The target is a bacterial protein with a cupin type-2 domain, and the sequence used here may be only one domain of the full protein. The binding site spans several strands and neighbouring loops, one of them rich in acidic residues. The binder is an antibody Fv with a heavy chain (HC) and a light chain (LC).

Target sequence: MTQNLFELPELPLDEELTTVLAGNGTVRVERIVSTGQTSGWYDQEEAEFVALLQGEAELAWSDGGVTRLQEGDTLTIPPHRRHQVSFTSVRPPCVWLCVFWRQGQSDKGATPDD

Starting design: VH: QVQLQESGPGLVKPSETLSLTCTVSGFSVNRYYWHWVRQAPGKGLEWLGVITHKQTTYYNTPFTSRLTISVDTSKNQFSLKLSSVTAADTAVYYCARQERVYLDHWGQGTLVTVSS VL: EIVLTQSPDFQSVTPKEKVTITCRASQSVISNLHWYQQKPDQSPKLLIKHAAFRESGIPSRFSGSGSGTDFTLTINSLEAEDAATYYCQQSRDKRWTFGQGTKLEIK

Backbone model:
Amino acid sequence: MTQNLFELPELPLDEELTTVLAGNGTVRVERIVSTGQTSGWYDQEEAEFVALLQGEAELAWSDGGVTRLQEGDTLTIPPHRRHQVSFTSVRPPCVWLCVFWRQGQSDKGATPDD
Amino acid sequence: QVQLQESGPGLVKPSETLSLTCTVSGFSVNRYYWHWVRQAPGKGLEWLGVITHKQTTYYNTPFTSRLTISVDTSKNQFSLKLSSVTAADTAVYYCARQERVYLDHWGQGTLVTVSS
Amino acid sequence: EIVLTQSPDFQSVTPKEKVTITCRASQSVISNLHWYQQKPDQSPKLLIKHAAFRESGIPSRFSGSGSGTDFTLTINSLEAEDAATYYCQQSRDKRWTFGQGTKLEIK
């Protein structure tokens, strides 16, 4: 059975909607739908590959930088790179494809510097 | 390291206001969503509410008329006030940090007893 | 309000046993269901996020599954330190709820 990422629930959404599409315990694949919502700050343990499939959005970084995303843009966010979704478009809604993975055992017993 | 510590009176009289403060270290209080969760003796966890990074609040429905959650950025704290308390409000009160859509850091909890 | 109902409320367990705990939601939460462990006299601790994804530092004997309304937490080879109360939590909407809890005690 195939699924279409652009088949959306009734809009607008009260809050961002996350659907887990696939995974195996080490990797998680999500569709995220946003309709103008922004987020608080994230400091996540997983690395994240982000693809904005529809809409426009912005990410703010803790160093003051901003990354603007248009339809079709991708980026990879390293673990613990602090960021915020600071803008999402309403018309059209944002449709995100996000892939999360943990860096394995490189963090076990590691020093916190560098 | 993010650390959360609840503080406030352990005993509150019926009809008065329960007031608790959560002191946050390791992260700025104005960058995250912060929750209060309570647990009556021998019972399960009860979600009370959240304050967002924009200081917008959402409260569990039974508490909307009595609950206030607020932030003090100068002290890096957030607070809970629950008015008109009864013995049913006796519980351990937890503060917690939201990461994405779950609570990844919790305070140790503080028991508040409502009694004459 | 989305109600989460756990089963069983209580279970006496033996070390090395496989233990299964369920959580049923009154309406679909899709995959927005998370599990917490609370050991006696301790704060809750995040265990599993988004139904199946272990938090960092959680032993591999813990696993989760499910989607929609029916979710399962499994401990594949129970250890004595796993005696605790387990709670599910949904984040499908802004008003979160917890299940009533499942307490595991060592026989």
């Amino acid at each position: 059975m195939t699924q279409n990422l652009f088949e959306l629930p009734e809009l607008p959404l009260d809050e961002e909607l996350t659907t887990v599409l696939a995974g195996n315990g080490t990797v998680r694949v999500e569709r995220i739908v946003s309709t103008g919502q922004t987020s608080g700050w994230y400091d996540q343990e997983e690395a994240e590959f982000v693809a904005l499939l529809q809409g426009e959005a912005e990410l703010a970084w803790s160093d003051g930088g901003v990354t603007r995303l248009q339809e079709g843009d991708t980026l990879t966010i390293p673990p613990h790179r602090r960021h915020q979704v600071s803008f999402t478009s309403v018309r059209p809604p944002c449709v995100w494809l996000c892939v999360f993975w943990r860096q394995g055992q490189s963090d076990k017993g590691a020093t916190p510097d560098d | 390291q993010v650390q959360l510590q609840e503080s406030g009176p352990g005993l509150v009289k019926p009809s008065e206001t329960l007031s608790l403060t959560c002191t946050v270290s390791g992260f700025s209080v104005n960058r995250y969503y912060w929750h209060w969760v309570r647990q009556a003796p021998g019972k399960g966890l009860e979600w009370l509410g959240v304050i967002t990074h924009k200081q917008t609040t959402y409260y569990n429905t039974p508490f909307t008329s009595r609950l206030t959650i607020s932030v003090d950025t100068s002290k890096n704290q957030f607070s809970l006030k629950l008015s008109s308390v009864t013995a049913a409000d006796t519980a351990v009160y937890y503060c917690a940090r939201q990461e994405r859509v779950y609570l990844d850091h919790w305070g140790q909890g503080t028991l508040v007893t409502v009694s004459s | 309000e989305i109600v989460l109902t756990q089963s069983p409320d209580f279970q006496s367990v033996t070390p090395k046993e496989k233990v299964t705990i369920t959580c049923r939601a009154s309406q679909s939460v899709i995959s927005n269901l998370h599990w917490y462990q609370q050991k006696p006299d301790q704060s809750p601790k995040l265990l599993i996020k988004h139904a199946a994804f272990r938090e960092s530092g959680i032993p591999s004997r813990f696993s989760g599954s499910g989607s929609g309304t029916d979710f399962t937490l499994t401990i594949n080879s129970l250890e004595a330190e796993d005696a605790a109360t387990y709670y599910c939590q949904q984040s499908r909407d802004k008003r979160w709820t917890f299940g009533q809890g499942t307490k595991l005690e060592i026989k």

Binder residues carry HC or LC, and all others belong to the target. Numbering is sequential along each chain and follows no antibody scheme. Every structure and every shift in binding is a computed prediction, unconfirmed by measurement.

At the outset, the HC mainly faces the target loop from Thr38 to Gln44. The LC covers the strand from Leu17 to Val20 and reaches Glu15, Glu45 and Glu46. Each step modifies the best design so far, called the current lead.

## Step 1: HC Arg100Leu

The binder bearing HC Arg100Leu is predicted to stick to the target far worse than the starting design. In CDR-H3, the arginine lies against Tyr42 and Phe100, hydrogen-bonds to Gln44 and forms a salt bridge with Glu48. Leucine is hydrophobic and can supply neither polar interaction, which probably explains the loss, although the variant cannot be placed reliably on the target. Arginine stays.

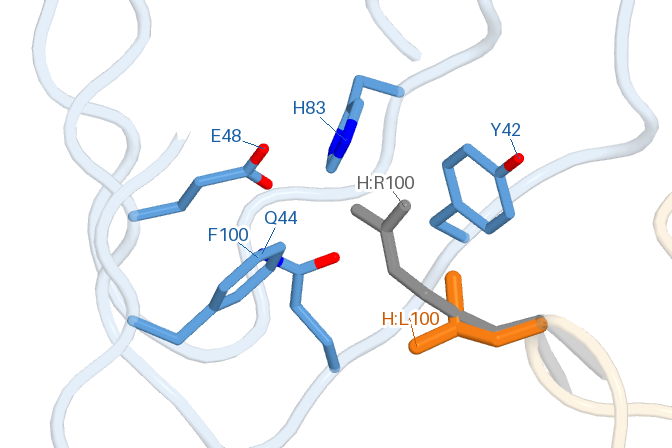
HC Arg100Leu is laid onto the earlier design's pose, with the old side chain gray, the new one orange, and target Tyr42, Gln44, Glu48, His83 and Phe100 blue. Throughout, dashed lines are the polar contacts of just the one model drawn; some don't hold up in repeat predictions, and the text doesn't count them.

## Step 2: LC Lys94Arg

LC Lys94Arg leaves predicted binding about as it is. This CDR-L3 position hydrogen-bonds to Glu15 through its backbone, and arginine adds packing and a salt bridge to the same residue. Elsewhere, LC Lys49 and LC Ser56 lose their bonds to Glu45, so gains and losses may cancel. The starting design remains the current lead.

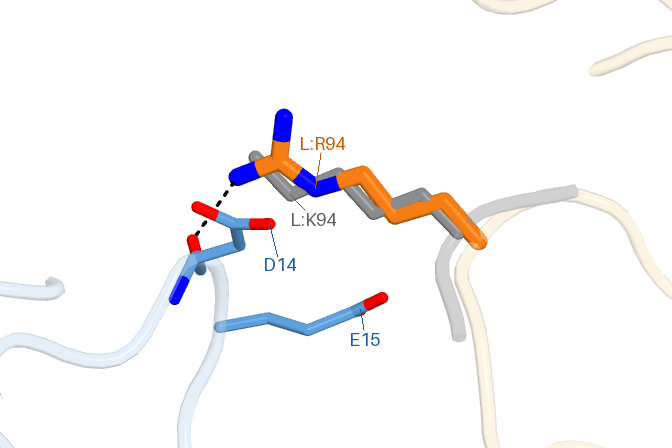
LC Lys94Arg is shown beside target Asp14 and Glu15.

## Step 3: HC His53Gln

For HC His53Gln, the computed effect on binding is roughly neutral. The CDR-H2 histidine hydrogen-bonds to the backbone of Ser39 and rests against Ser39 and Gly40. Glutamine preserves the bond and the Gly40 contact, suggesting that another polar side chain of similar reach can serve. The substitution is not kept.

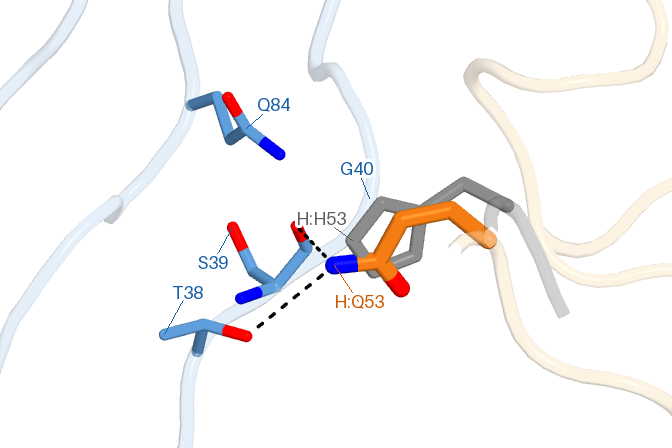
HC His53Gln appears with target Thr38, Ser39, Gly40 and Gln84.

## Step 4: HC Thr52Asp

Following HC Thr52Asp, predicted binding is greatly enhanced. Neither residue at this CDR-H2 position makes a lasting contact with the target. The differences appear in CDR-L2, where LC Phe53 moves from Val20 and Gly23 to Thr26 and Glu46, and LC Arg54 gains a backbone-to-backbone hydrogen bond with Gly25.

Aspartate may alter its own loop and hence the seating of the Fv, but local contacts do not explain the gain. This variant becomes the current lead.

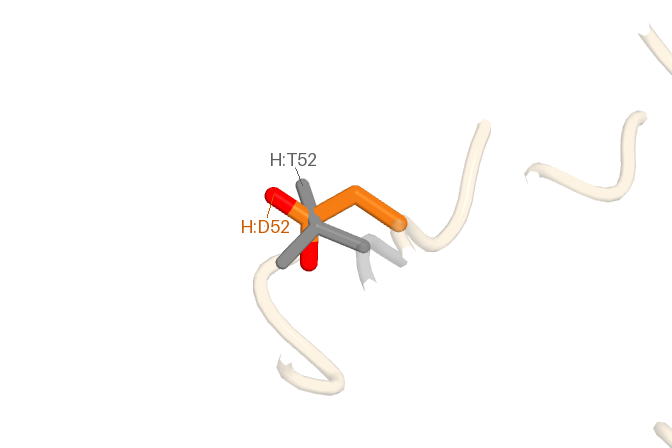
HC Thr52Asp is shown with no target residue close enough to be drawn.

## Step 5: HC Glu99Thr

With HC Glu99Thr, the binder is expected to hold the target far less well than the current lead. The CDR-H3 glutamate lies along Tyr42 and Asp43 and hydrogen-bonds to the Asp43 backbone. Short, branched threonine may be unable to reach that backbone, though the variant gives no dependable structure in which to check. Glutamate is retained.

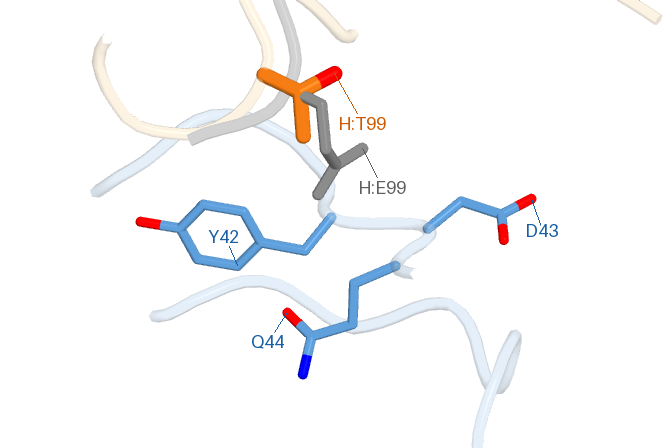
HC Glu99Thr is drawn with target Tyr42, Asp43 and Gln44.

## Step 6: HC Val101His and LC Lys94Arg

Together, HC Val101His and LC Lys94Arg strengthen modelled binding. In CDR-H3, valine has no persistent target contact, whereas the longer, polar histidine hydrogen-bonds to Thr18. In CDR-L3, arginine keeps lysine's backbone bond and packing with Glu15 and adds a hydrogen bond to the backbone of Asp14.

The arginine made little difference in step 2, which hints at the histidine, but this step alone cannot separate them. Both enter the current lead.

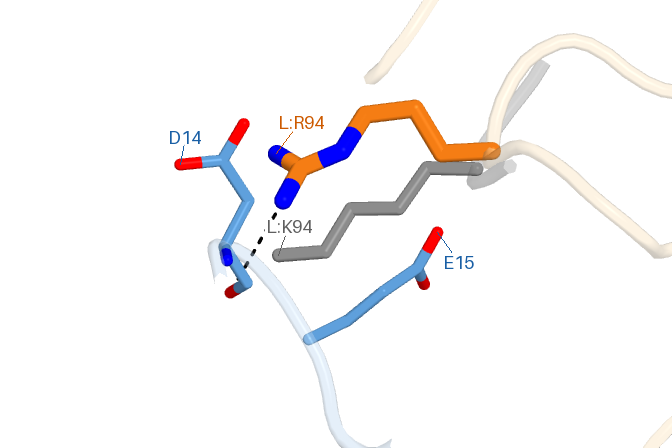
LC Lys94Arg is seen next to target Asp14 and Glu15.

## Step 7: LC Asp93Gly

LC Asp93Gly has no appreciable effect on predicted binding. Aspartate and glycine alike only graze Glu15, so this CDR-L3 side chain appears to contribute little to the interface. The current lead keeps aspartate.

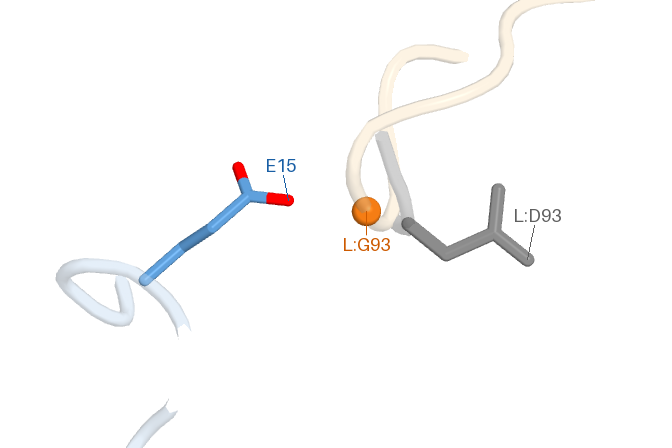
LC Asp93Gly is shown near target Glu15.

## Step 8: LC Arg94Lys

After the reversion LC Arg94Lys, computed binding is essentially unaltered. Lysine still leans on Glu15 but lacks arginine's hydrogen bonds to Asp14 and Glu15. Because this variant retains HC His101 and fares about as well, the histidine probably supplies most of the gain in step 6. Arginine stays in the current lead.

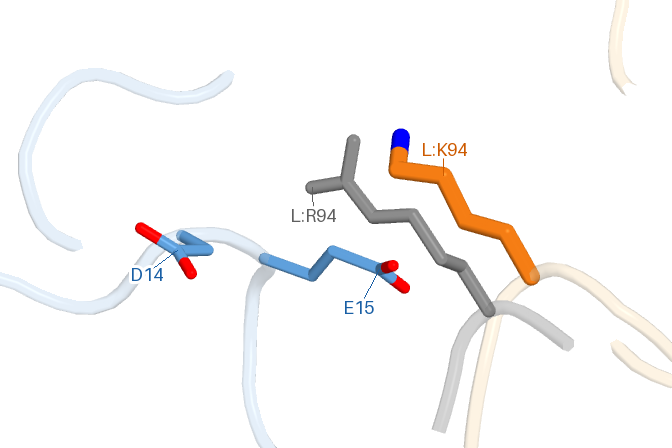
LC Arg94Lys appears beside target Asp14 and Glu15.

## Step 9: HC Arg31Tyr and LC Ser56Asp

The binder carrying HC Arg31Tyr and LC Ser56Asp is predicted to bind far worse than the current lead. In CDR-H1, tyrosine keeps arginine's packing and backbone-to-backbone bond with Trp41. In CDR-L2, serine hydrogen-bonds to Glu45; aspartate bonds to it through the backbone and presses against it, bringing negative charges together.

LC Phe53 also slips back to Val20 and Gly23, and LC Arg54 loses its Gly25 bond, although HC His53 gains one to Thr38. Repulsion from Glu45 is a plausible cause, but neither substitution is tested alone. Both are dropped.

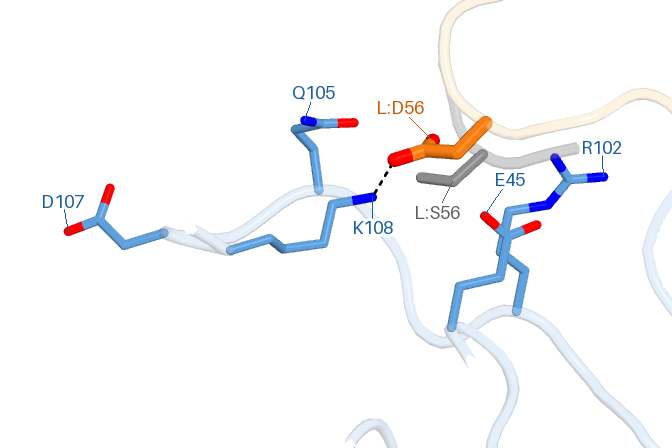
LC Ser56Asp is drawn among target Glu45, Arg102, Gln105, Asp107 and Lys108.

## Step 10: HC Arg31Gly

HC Arg31Gly strengthens predicted binding. Glycine gives up arginine's packing against Trp41 but keeps the backbone bond, which needs no side chain. Nearby, new hydrogen bonds join HC Tyr32 to Arg82, HC Tyr33 to the Gly40 backbone and HC His53 to Thr38. Meanwhile, HC Phe27 leaves Asp43 and HC His53 loses its bond to Ser39.

A small, flexible residue may let CDR-H1 settle more comfortably against the target loop. The substitution joins the current lead.

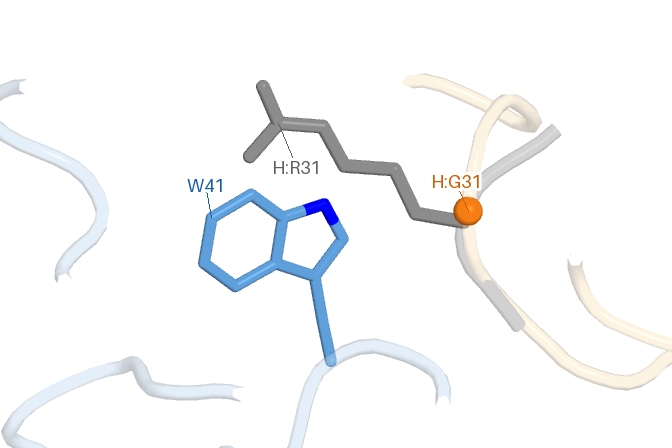
HC Arg31Gly is shown with target Trp41.

## Step 11: HC Tyr33Gln

The prediction for HC Tyr33Gln is close to neutral. The CDR-H1 tyrosine covers Gly40 and bonds to its backbone, while glutamine hardly reaches it. HC His53 picks up bonds to the Ser39 and Gly40 backbones, perhaps compensating, and LC Arg94 loses its bond to Asp14. Tyrosine is retained.

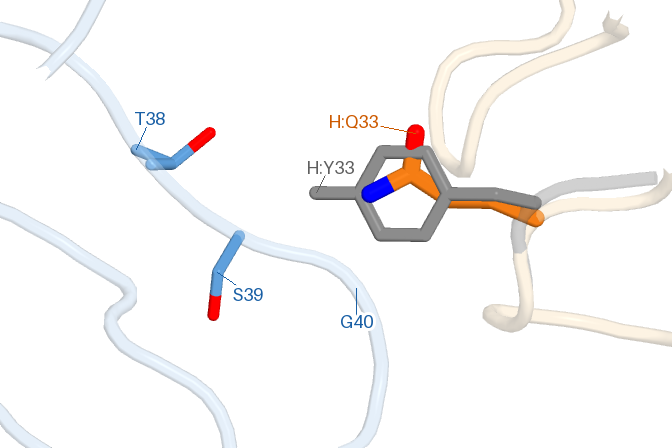
HC Tyr33Gln appears alongside target Thr38, Ser39 and Gly40.

## Step 12: LC Arg54Glu

Following LC Arg54Glu, modelled binding is much the same. Both residues sit against Gly25 and bond to it backbone to backbone, which may be why this CDR-L2 position tolerates a charge reversal. The glutamate's backbone also bonds to Arg102, while LC Phe53 loses contact with that residue. The current lead is unchanged.

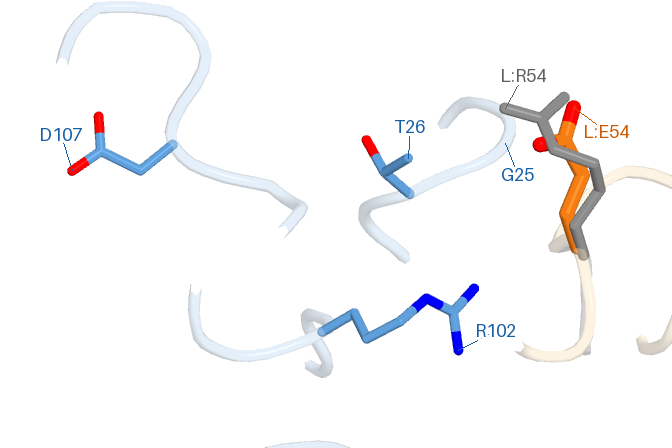
LC Arg54Glu is drawn with target Gly25, Thr26, Arg102 and Asp107.

## Step 13: HC Glu99Asn

The binder bearing HC Glu99Asn is expected to stick about as well as the current lead. Asparagine gives up glutamate's packing along Tyr42, Asp43 and Gln44, and LC Phe53 again leaves Arg102, but the hydrogen bond to the Asp43 backbone survives. Set beside the threonine result, this suggests that a polar group able to reach that backbone matters more than a negative charge. Glutamate stays.

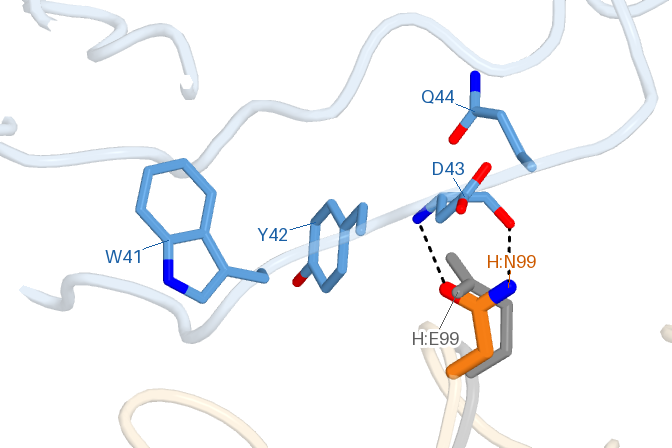
HC Glu99Asn is shown against target Trp41, Tyr42, Asp43 and Gln44.

## Step 14: HC Glu99Arg

HC Glu99Arg sharply weakens predicted binding. Arginine only brushes Asp43 and Glu45, losing both glutamate's packing and its bond to the Asp43 backbone. The LC contacts shift too: LC Phe53 trades Thr26, Val27 and Glu46 for Val20, and LC Lys49 comes near the similarly charged Arg28.

A positive residue might seem suited to an acidic loop, but arginine is bulky and its side chain cannot accept a hydrogen bond as glutamate and asparagine can. That mismatch probably outweighs any attraction, and the substitution is dropped.

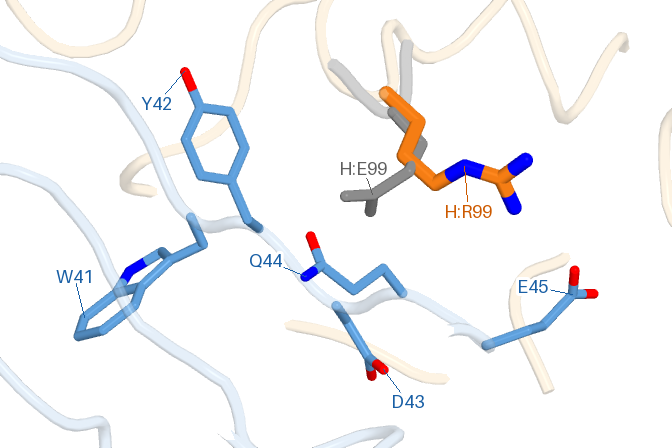
HC Glu99Arg appears with target Trp41, Tyr42, Asp43, Gln44 and Glu45.

## Step 15: HC Tyr33Trp and LC Ser56Gly

Combining HC Tyr33Trp with LC Ser56Gly has little computed effect on binding. Tryptophan loses tyrosine's bond to Gly40 and scarcely meets that residue, while HC His53 regains its bond to the Ser39 backbone. Glycine replaces serine's hydrogen bond to Glu45 with one from its backbone and, unlike aspartate, brings no charge. The pair seems tolerated, though opposing effects could be hidden. Neither is carried forward.

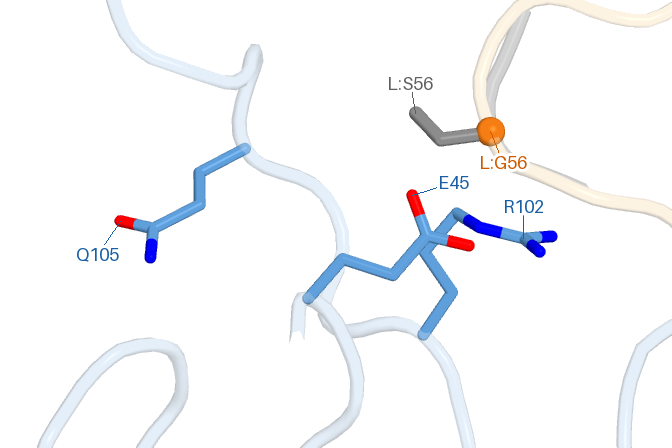
LC Ser56Gly is shown near target Glu45, Arg102 and Gln105.

## The resulting design and its lessons

The best design is the lead from step 10, carrying HC Arg31Gly, HC Thr52Asp, HC Val101His and LC Lys94Arg. It is predicted to bind far better than the starting design, and its interface is modelled with confidence.

Final design: VH: QVQLQESGPGLVKPSETLSLTCTVSGFSVNGYYWHWVRQAPGKGLEWLGVIDHKQTTYYNTPFTSRLTISVDTSKNQFSLKLSSVTAADTAVYYCARQERHYLDHWGQGTLVTVSS VL: EIVLTQSPDFQSVTPKEKVTITCRASQSVISNLHWYQQKPDQSPKLLIKHAAFRESGIPSRFSGSGSGTDFTLTINSLEAEDAATYYCQQSRDRRWTFGQGTKLEIK

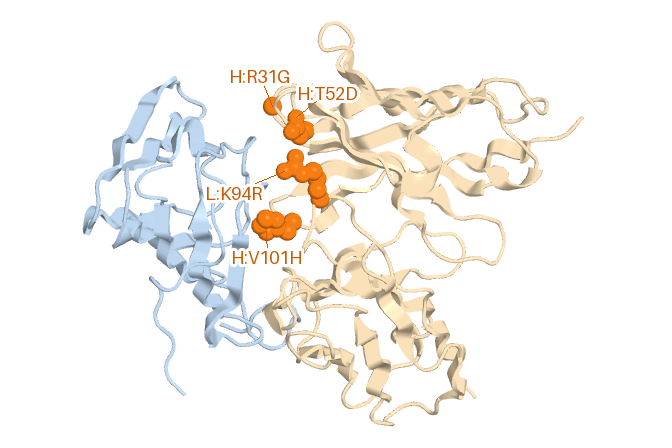
The whole final complex shows the target in pale blue and the binder in pale orange, with side chains that differ from the start as orange spheres.

The predictions favor an interface anchored by CDR-H3. HC position 100 suits arginine, which combines packing against Tyr42 and Phe100 with polar bonds to Gln44 and Glu48. HC position 99 suits an acceptor that reaches the Asp43 backbone, either glutamate or asparagine, and HC position 101 suits a histidine that bonds to Thr18.

Around this core, they favor glycine at HC position 31 and aspartate at HC position 52, both apparently acting indirectly. The stronger predicted binders seat LC Phe53 against Thr26 and Glu46 and pair the backbone of LC position 54 with Gly25. HC positions 33 and 53 and LC positions 54, 93 and 94 tolerate the alternatives tried.

The predictions argue against leucine at HC position 100 and against threonine or arginine at HC position 99. Less certainly, since the evidence comes from paired substitutions, they favor a small, uncharged residue at LC position 56, keeping further negative charge away from Glu45.